# Minibinder mutants against an acyl-CoA thioester hydrolase

The target is acyl-CoA thioester hydrolase from Candidatus Kentron sp. SD.

Target sequence: MNTQNPMELNPLSKEESRRLKNYKFEIRVRYSETDMSGNPHHSKYFVWLEESRHALLRKLGLSYRVMEEDGVFFPTVEANCRLLSPVKMDDIIEIQPKIQSANRRFVKIGYVISTREEEPQKVAEAETMHVSVNAEGKATSLPPGYLDLLKKLQQIQKTRTNARVPTFG

Starting binder: MKREIKARLRDLGLRISVRETDDGYVINAFRRDDDGKLRRVFEIIIDKNDGRITIKLPPDYDFADARSVLELASKLIEALERQ

Structure prediction before any mutation:
Amino acid sequence: MNTQNPMELNPLSKEESRRLKNYKFEIRVRYSETDMSGNPHHSKYFVWLEESRHALLRKLGLSYRVMEEDGVFFPTVEANCRLLSPVKMDDIIEIQPKIQSANRRFVKIGYVISTREEEPQKVAEAETMHVSVNAEGKATSLPPGYLDLLKKLQQIQKTRTNARVPTFG
Amino acid sequence: MKREIKARLRDLGLRISVRETDDGYVINAFRRDDDGKLRRVFEIIIDKNDGRITIKLPPDYDFADARSVLELASKLIEALERQ
Repeated sequence: MNTQNPMELNPLSKEESRRLKNYKFEIRVRYSETDMSGNPHHSKYFVWLEESRHALLRKLGLSYRVMEEDGVFFPTVEANCRLLSPVKMDDIIEIQPKIQSANRRFVKIGYVISTREEEPQKVAEAETMHVSVNAEGKATSLPPGYLDLLKKLQQIQKTRTNARVPTFG
Repeated sequence: MKREIKARLRDLGLRISVRETDDGYVINAFRRDDDGKLRRVFEIIIDKNDGRITIKLPPDYDFADARSVLELASKLIEALERQ
């Protein structure tokens, strides 16, 4: 008899796949998130990454609350961020989280942060790595249904959907 | 080091090691466990040449403290940049 009820996850529909392919999470930089000079505190970039990751996973049905109710915990074991251009209070930025790799032991997610302007500028690049653990903090395998969805999303995010762009020399 | 950072480190029972490298800094934080052994709680790597900040946490890290560790790491980085 199974001692855990595995979470049943629906496969991604075609419409869900289209929405997730180029999903971007939008943030308006708040005054409370900046220092006296108007620059965001370094910690806020990591908070913004977390918010974008939670939003993406929620769209997959893998919210942290749902996973934790199944006894699956998903701590971050590494985060890095390379800051490329400053942003100021009231700027609008977009974060695009992408699954870089996923297996039974870990998930690596990449992020590109850009301004929302006619000519977007890259603000930062980042990566986070997460491992699957049980409630006691011991390593455990990511349930197969979770892994299947994450790998499906990774494939959707890799597929190019470029309209043909005429090129005339 | 600012008073707020020292108080936070004391409250968490953390001991900090800072090592300057050719490319920046490596910061390690340790906590003494119940057996009296020092365990690494986090590592921060600052690369001043490419502008990358990396934070590493052990997988058995208390999940409830992750945000406060990241906040503390940010404060440490800010303090180092002002020197």

All structures here are modeled, and every effect on binding is a prediction drawn from them, not a measurement.

## Strand 4 and helix 2

The first mutant carries T54A, and its predicted hold on the target is looser. Thr54, on binder strand 4, rests against target Glu78 and Asn80, whereas the alanine mutant cannot be placed reliably. Threonine's branched side chain favors strands, so the edit may cost both contact and backbone stability. The starting design remains the current lead.

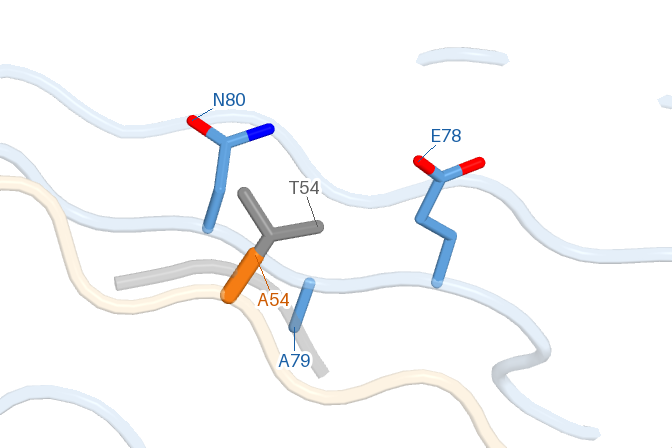
T54A beside target Glu78, Ala79 and Asn80, with the old side chain in gray, the new in orange and target residues in blue. Here and below, any dashes link polar atoms that lie close in one sampled model; the text follows the consensus of the predictions, so the two can differ.

Mutant G51Y/E71H shows about the same predicted affinity as the current lead and is not kept. On strand 4, Gly51 only grazes target Cys81, Arg82 and Leu83, while Tyr51 forms a backbone hydrogen bond with Leu83. On helix 2, both Glu71 and His71 merely brush target Ser43. Binder Glu78 loses its hydrogen bond to target His41, perhaps offsetting the new bond.

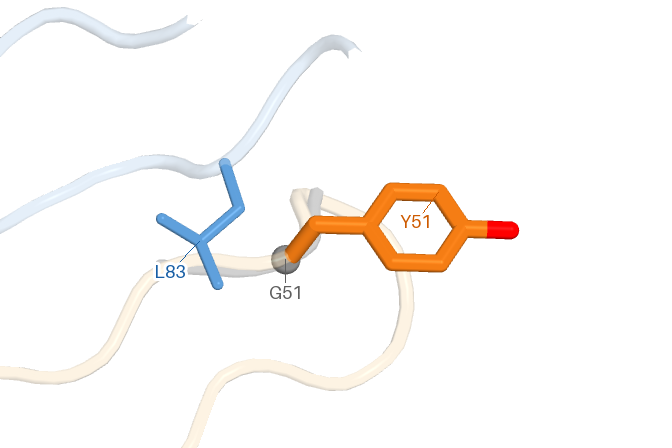
G51Y with target Leu83.

For E78N, modeled binding is essentially unaltered, and the edit is dropped. Binder Glu78, on helix 2, hydrogen-bonds to target His41, while the shorter, neutral asparagine makes only slight contact with target His42. The hydrogen bond therefore appears dispensable.

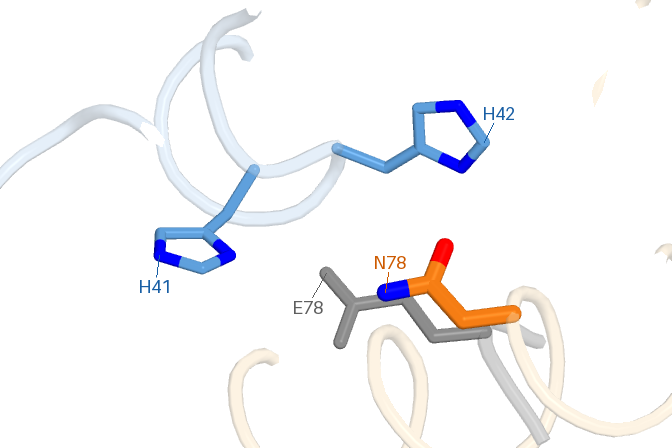
E78N with target His41 and His42.

Prediction places I53A far above the current lead. Both isoleucine and alanine at this strand 4 position sit against target His42 and pair through the backbone with target Cys81. The differences lie elsewhere: binder Gly51 gains a backbone hydrogen bond to His42, and binder Phe63 reaches target Val133. Binder Glu78 switches its hydrogen bond from target His41 to Ser43, and binder Thr54 leaves target Glu78. The smaller side chain plausibly lets the strand settle better around His42. This mutant becomes the current lead.

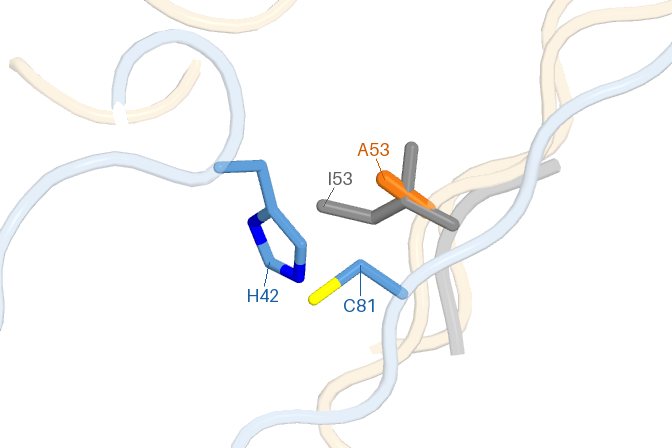
I53A with target His42 and Cys81.

With I55T/E78F, the predicted hold is far looser, and the pair is discarded. In the current lead, Ile55 on strand 4 lies against target Phe46 and pairs with the backbone of target Ala79. Binder Glu78 contacts target His41 and hydrogen-bonds to Ser43. The mutant has no dependable modeled position. Threonine may be too small and polar for Phe46, or phenylalanine too bulky for position 78, but the effects cannot be separated.

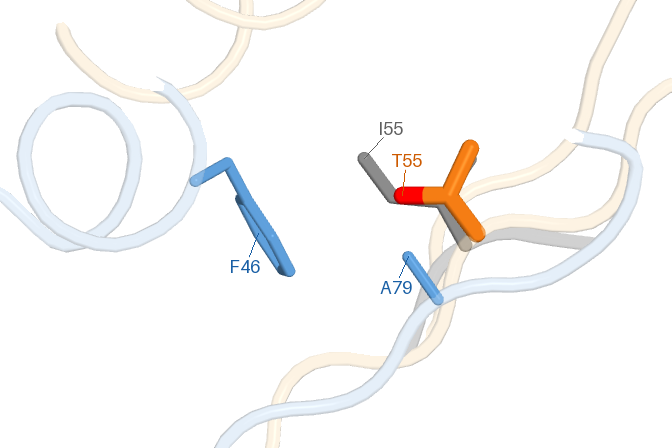
I55T with target Phe46 and Ala79.

I77V brings a large loss of predicted affinity and is not kept. Ile77, on helix 2, lightly touches target His42 and Phe46, and valine retains only the touch on His42. So small a contact change does not explain the result. Valine's lower helix propensity or poorer packing within the binder may contribute.

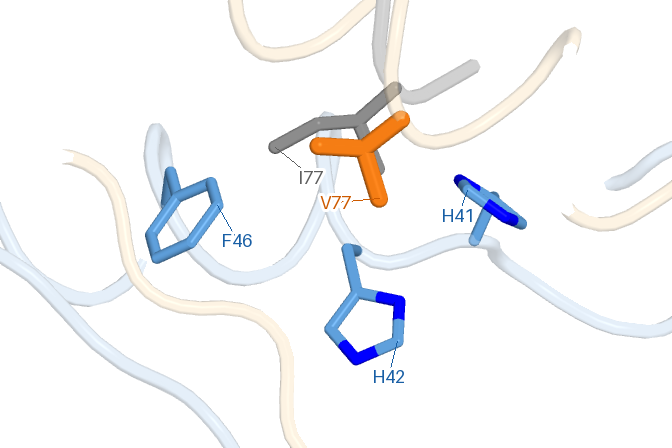
I77V with target His41, His42 and Phe46.

Modeled binding of R52I/I77Y is severely impaired, so the current lead stands. Arg52, on strand 4, hydrogen-bonds to target Asn80 and lies against Asn80 and Arg82, despite sharing the latter's charge. Binder Ile77 has only its marginal contacts. No reliable complex emerges for the mutant. Isoleucine cannot replace arginine's side-chain hydrogen bond, but position 77 has already proved sensitive, so either edit could be responsible.

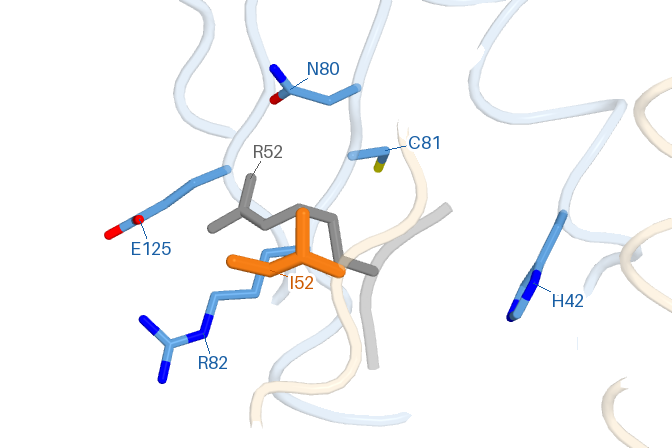
R52I with target His42, Asn80, Cys81, Arg82 and Glu125.

## Helix 1 and the entry to strand 4

K2E/D50E is predicted to rank above the current lead. Position 2, on helix 1, has no consistent target contact as either lysine or glutamate. Asp50, in the loop before strand 4, meets target Arg82 through packing, a salt bridge and a backbone hydrogen bond. Glu50 keeps only the hydrogen bond.

The binder also shifts. Its Pro59 settles against target Pro75 and Val77, its Phe63 moves from target Pro75 and Val133 to Phe46, and its Leu70 leaves target Thr76. This new nonpolar packing may outweigh the lost salt bridge, although neither edit can be credited alone. Both join I53A in the current lead.

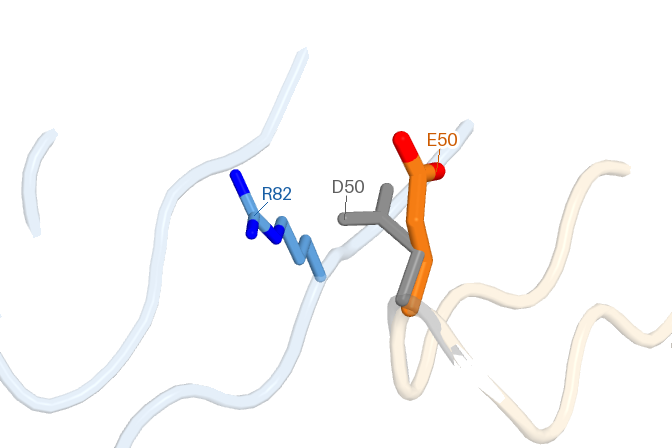
D50E with target Arg82.

G51N/R52T greatly loosens the predicted hold and is discarded. Asn51 preserves glycine's backbone hydrogen bonds to target His42 and Leu83 and adds another bond to the Leu83 backbone. Thr52 still touches target Arg82 but lacks arginine's hydrogen bond to Asn80 and its packing against Asn80 and Cys81. The binder moves, regaining the salt bridge from position 50 to Arg82 while its Pro59 leaves target Pro75 and Val77 and its Phe63 leaves Phe46. Since tyrosine at 51 was tolerated in an earlier background, losing Arg52 is the likelier cause, though this is not isolated.

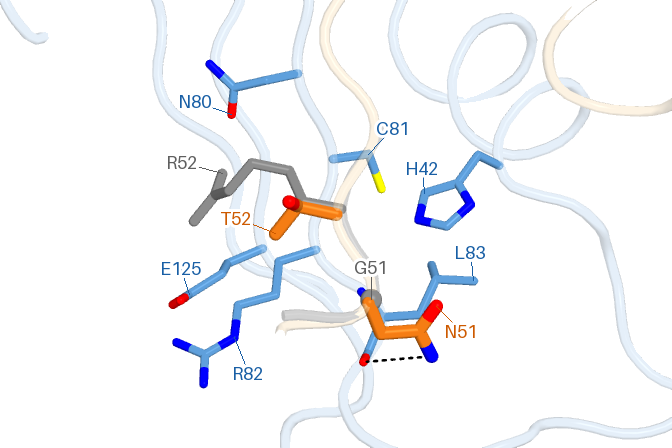
G51N/R52T with target His42, Asn80, Cys81, Arg82, Leu83 and Glu125.

## The surface around target Phe46

A64I gives a large drop in predicted affinity and is dropped. Neither residue at this helix 2 position steadily contacts the target, so the effect appears indirect. Bulky, branched isoleucine may disturb the helix beside binder Phe63, which loses target Phe46 and Thr76 as the binder shifts. Binder Pro59 also loses target Pro75. New contacts, including a salt bridge from binder Arg67 to target Glu50, do not appear to compensate.

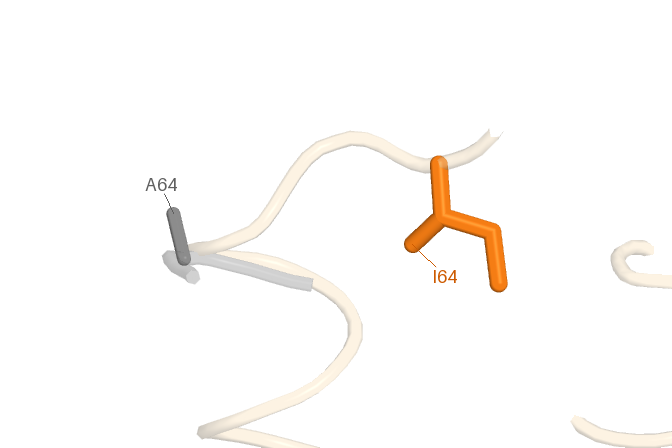
A64I with the old binder overlaid on the new pose and no target residue near enough to draw.

For I55L, modeled binding is about unchanged, and Ile55 is retained. Leucine preserves both the contact with target Phe46 and the backbone pairing with target Ala79, suggesting that either aliphatic shape fits. Binder Arg67 gains a salt bridge to target Glu50 without evident benefit.

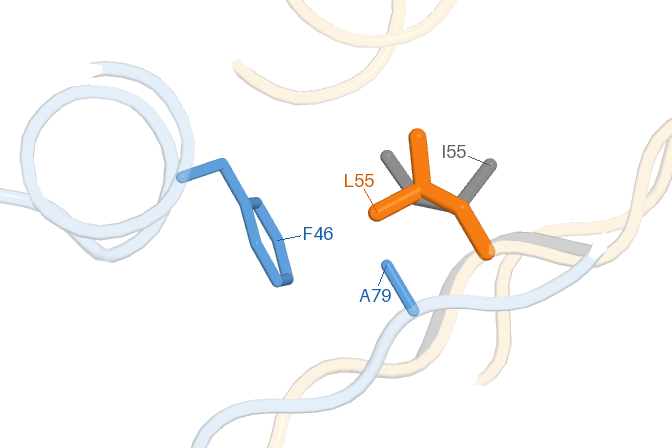
I55L with target Phe46 and Ala79.

Prediction puts F63L/I77V far below the current lead, which stands. Phe63, on helix 2, nestles among target Phe46, Thr76 and Ala79, whereas leucine sits against Pro75 and Val133. Binder Ile77 has no steady contact in this background, and valine just brushes target His42. The shifted binder gains some polar contacts, but its Pro59 leaves target Pro75 and Val77 and its Arg67 leaves Ser43. I77V was already damaging alone, so this pair cannot establish the cost of F63L.

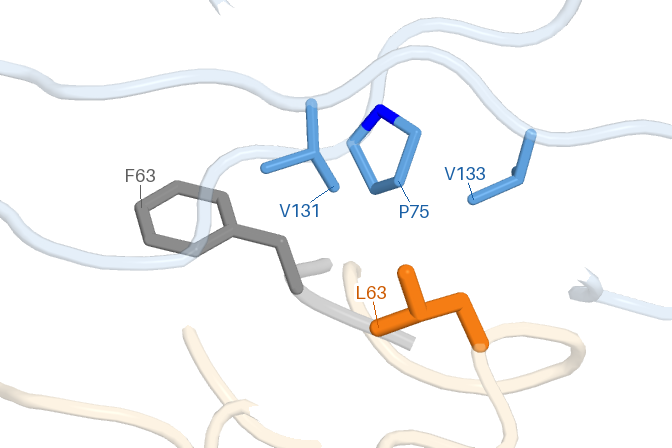
F63L with target Pro75, Val131 and Val133, the old binder overlaid on the new pose.

L70Y/E71R, both on helix 2, loosens the predicted hold and is not kept. Leu70 fits against target His41 and Phe46, while the larger tyrosine lies against Thr76 and Ala79. Glu71 forms a salt bridge with target Lys44, and the oppositely charged arginine pairs with target Glu50 instead. The binder shifts, again losing the Pro59 contacts and the contact between its Phe63 and target Phe46. Either added bulk or reversed charge could displace the helix.

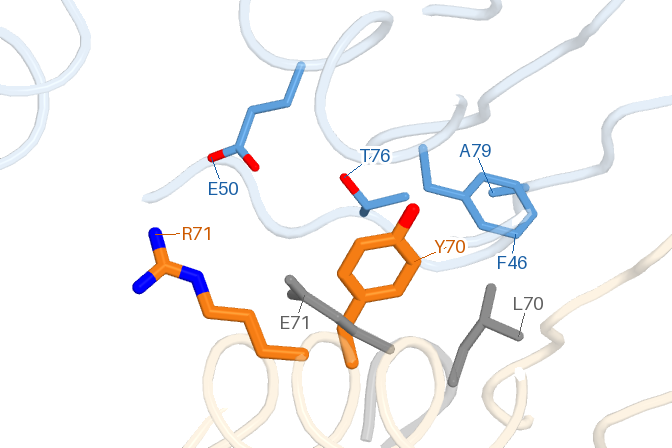
L70Y/E71R with target Phe46, Glu50, Thr76 and Ala79, the old binder overlaid on the new pose.

## The end of strand 4

K56E/L57Y causes a large loss of predicted affinity and is discarded. Binder Lys56 lies against target Glu78, and binder Leu57 meets target Val77 through both packing and backbone hydrogen bonding. The model finds no trustworthy placement for the mutant. Glutamate may be repelled by Glu78, and tyrosine may crowd the strand pairing, but their shares are unknown.

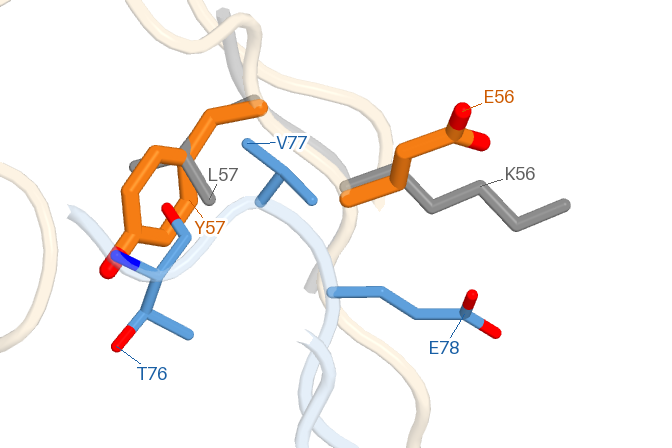
K56E/L57Y with target Thr76, Val77 and Glu78.

## The face of helix 2

Modeled binding of R67K/E78G is impaired, and the current lead stands. Binder Arg67 stretches across target Ser43, Phe46 and Val47, whereas lysine makes no lasting contact. Binder Glu78 has no steady partner in the current lead, and glycine only skims target His41 and Ser43. The binder shifts, with its Pro59 leaving target Pro75 and Val77 and its Phe63 leaving Phe46. Arginine's broad, flat tip may provide packing that lysine cannot, though glycine could also weaken the helix.

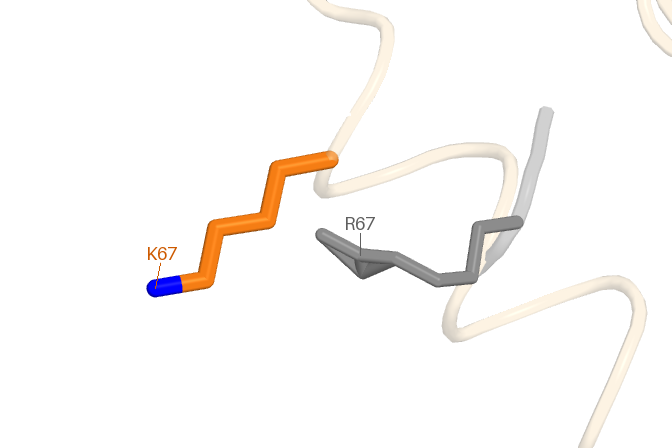
R67K with the old binder overlaid on the new pose and no target residue near enough to draw.

F63L alone is predicted to fall far below the current lead and is not kept. Leucine gives up phenylalanine's contacts with target Phe46, Thr76 and Ala79 and touches only Val133. As the binder moves, its Pro59 loses target Pro75 and Val77, and its Arg52 no longer lies against Asn80. Binder Arg67 and Glu78 gain polar contacts, apparently without making up the deficit. The aromatic ring thus seems to anchor helix 2 in a way that smaller leucine cannot.

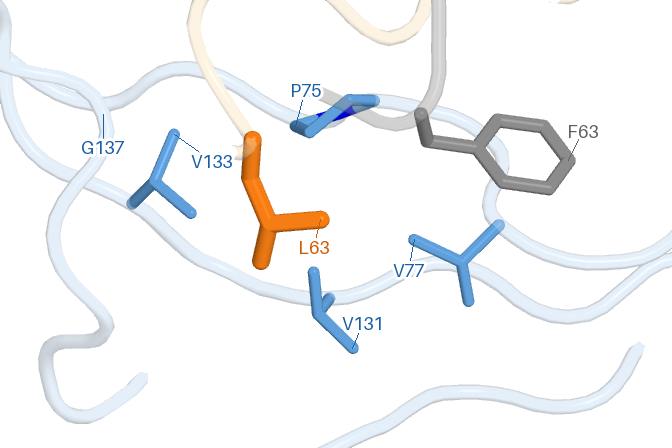
F63L with target Pro75, Val77, Val131, Val133 and Gly137, the old binder overlaid on the new pose.

## What the predictions favor

The best design overall is K2E/D50E/I53A. It is predicted to bind far better than the starting binder, with a confidently modeled interface.

Final binder: MEREIKARLRDLGLRISVRETDDGYVINAFRRDDDGKLRRVFEIIIDKNEGRATIKLPPDYDFADARSVLELASKLIEALERQ

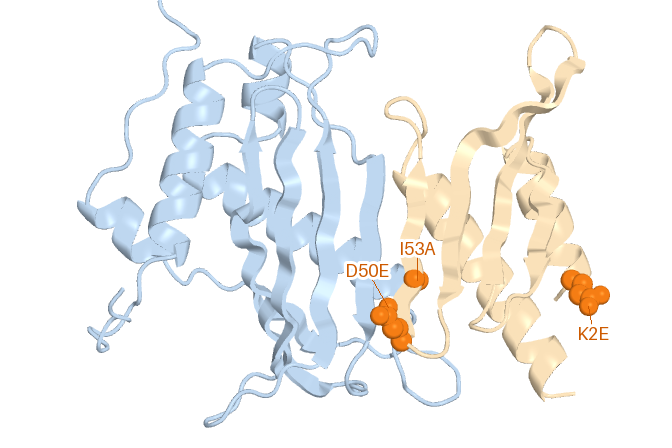
The final complex, with the target in pale blue, the binder in pale orange and side chains that differ from the start as orange spheres.

The predictions favor a binder strand whose positions 51, 53, 55 and 57 pair through the backbone with target Leu83, Cys81, Ala79 and Val77, respectively. Position 53 does much better with small alanine than with isoleucine beside target His42, while position 55 accepts isoleucine or leucine against target Phe46. Threonine is preferred to alanine at 54. Evidence from paired edits also supports keeping binder Arg52 by target Asn80, Lys56 by Glu78 and Leu57 by Val77. Glutamates at binder positions 2 and 50 are favored as a pair.

Beyond the strand, the favored arrangement sets binder Pro59 against target Pro75 and Val77 and gathers binder Phe63, Arg67 and Leu70 around target Phe46, with binder Glu71 meeting target Lys44. The aromatic side chain at 63 has the most direct support, while binder position 78 tolerates asparagine.

The models argue against leucine at 63, isoleucine at 64 and valine at 77, even though the last two positions have little or no target contact. They also argue against trading the packing around target Phe46 and Pro75 for extra salt bridges or hydrogen bonds, which repeatedly appear in mutants predicted to bind less well.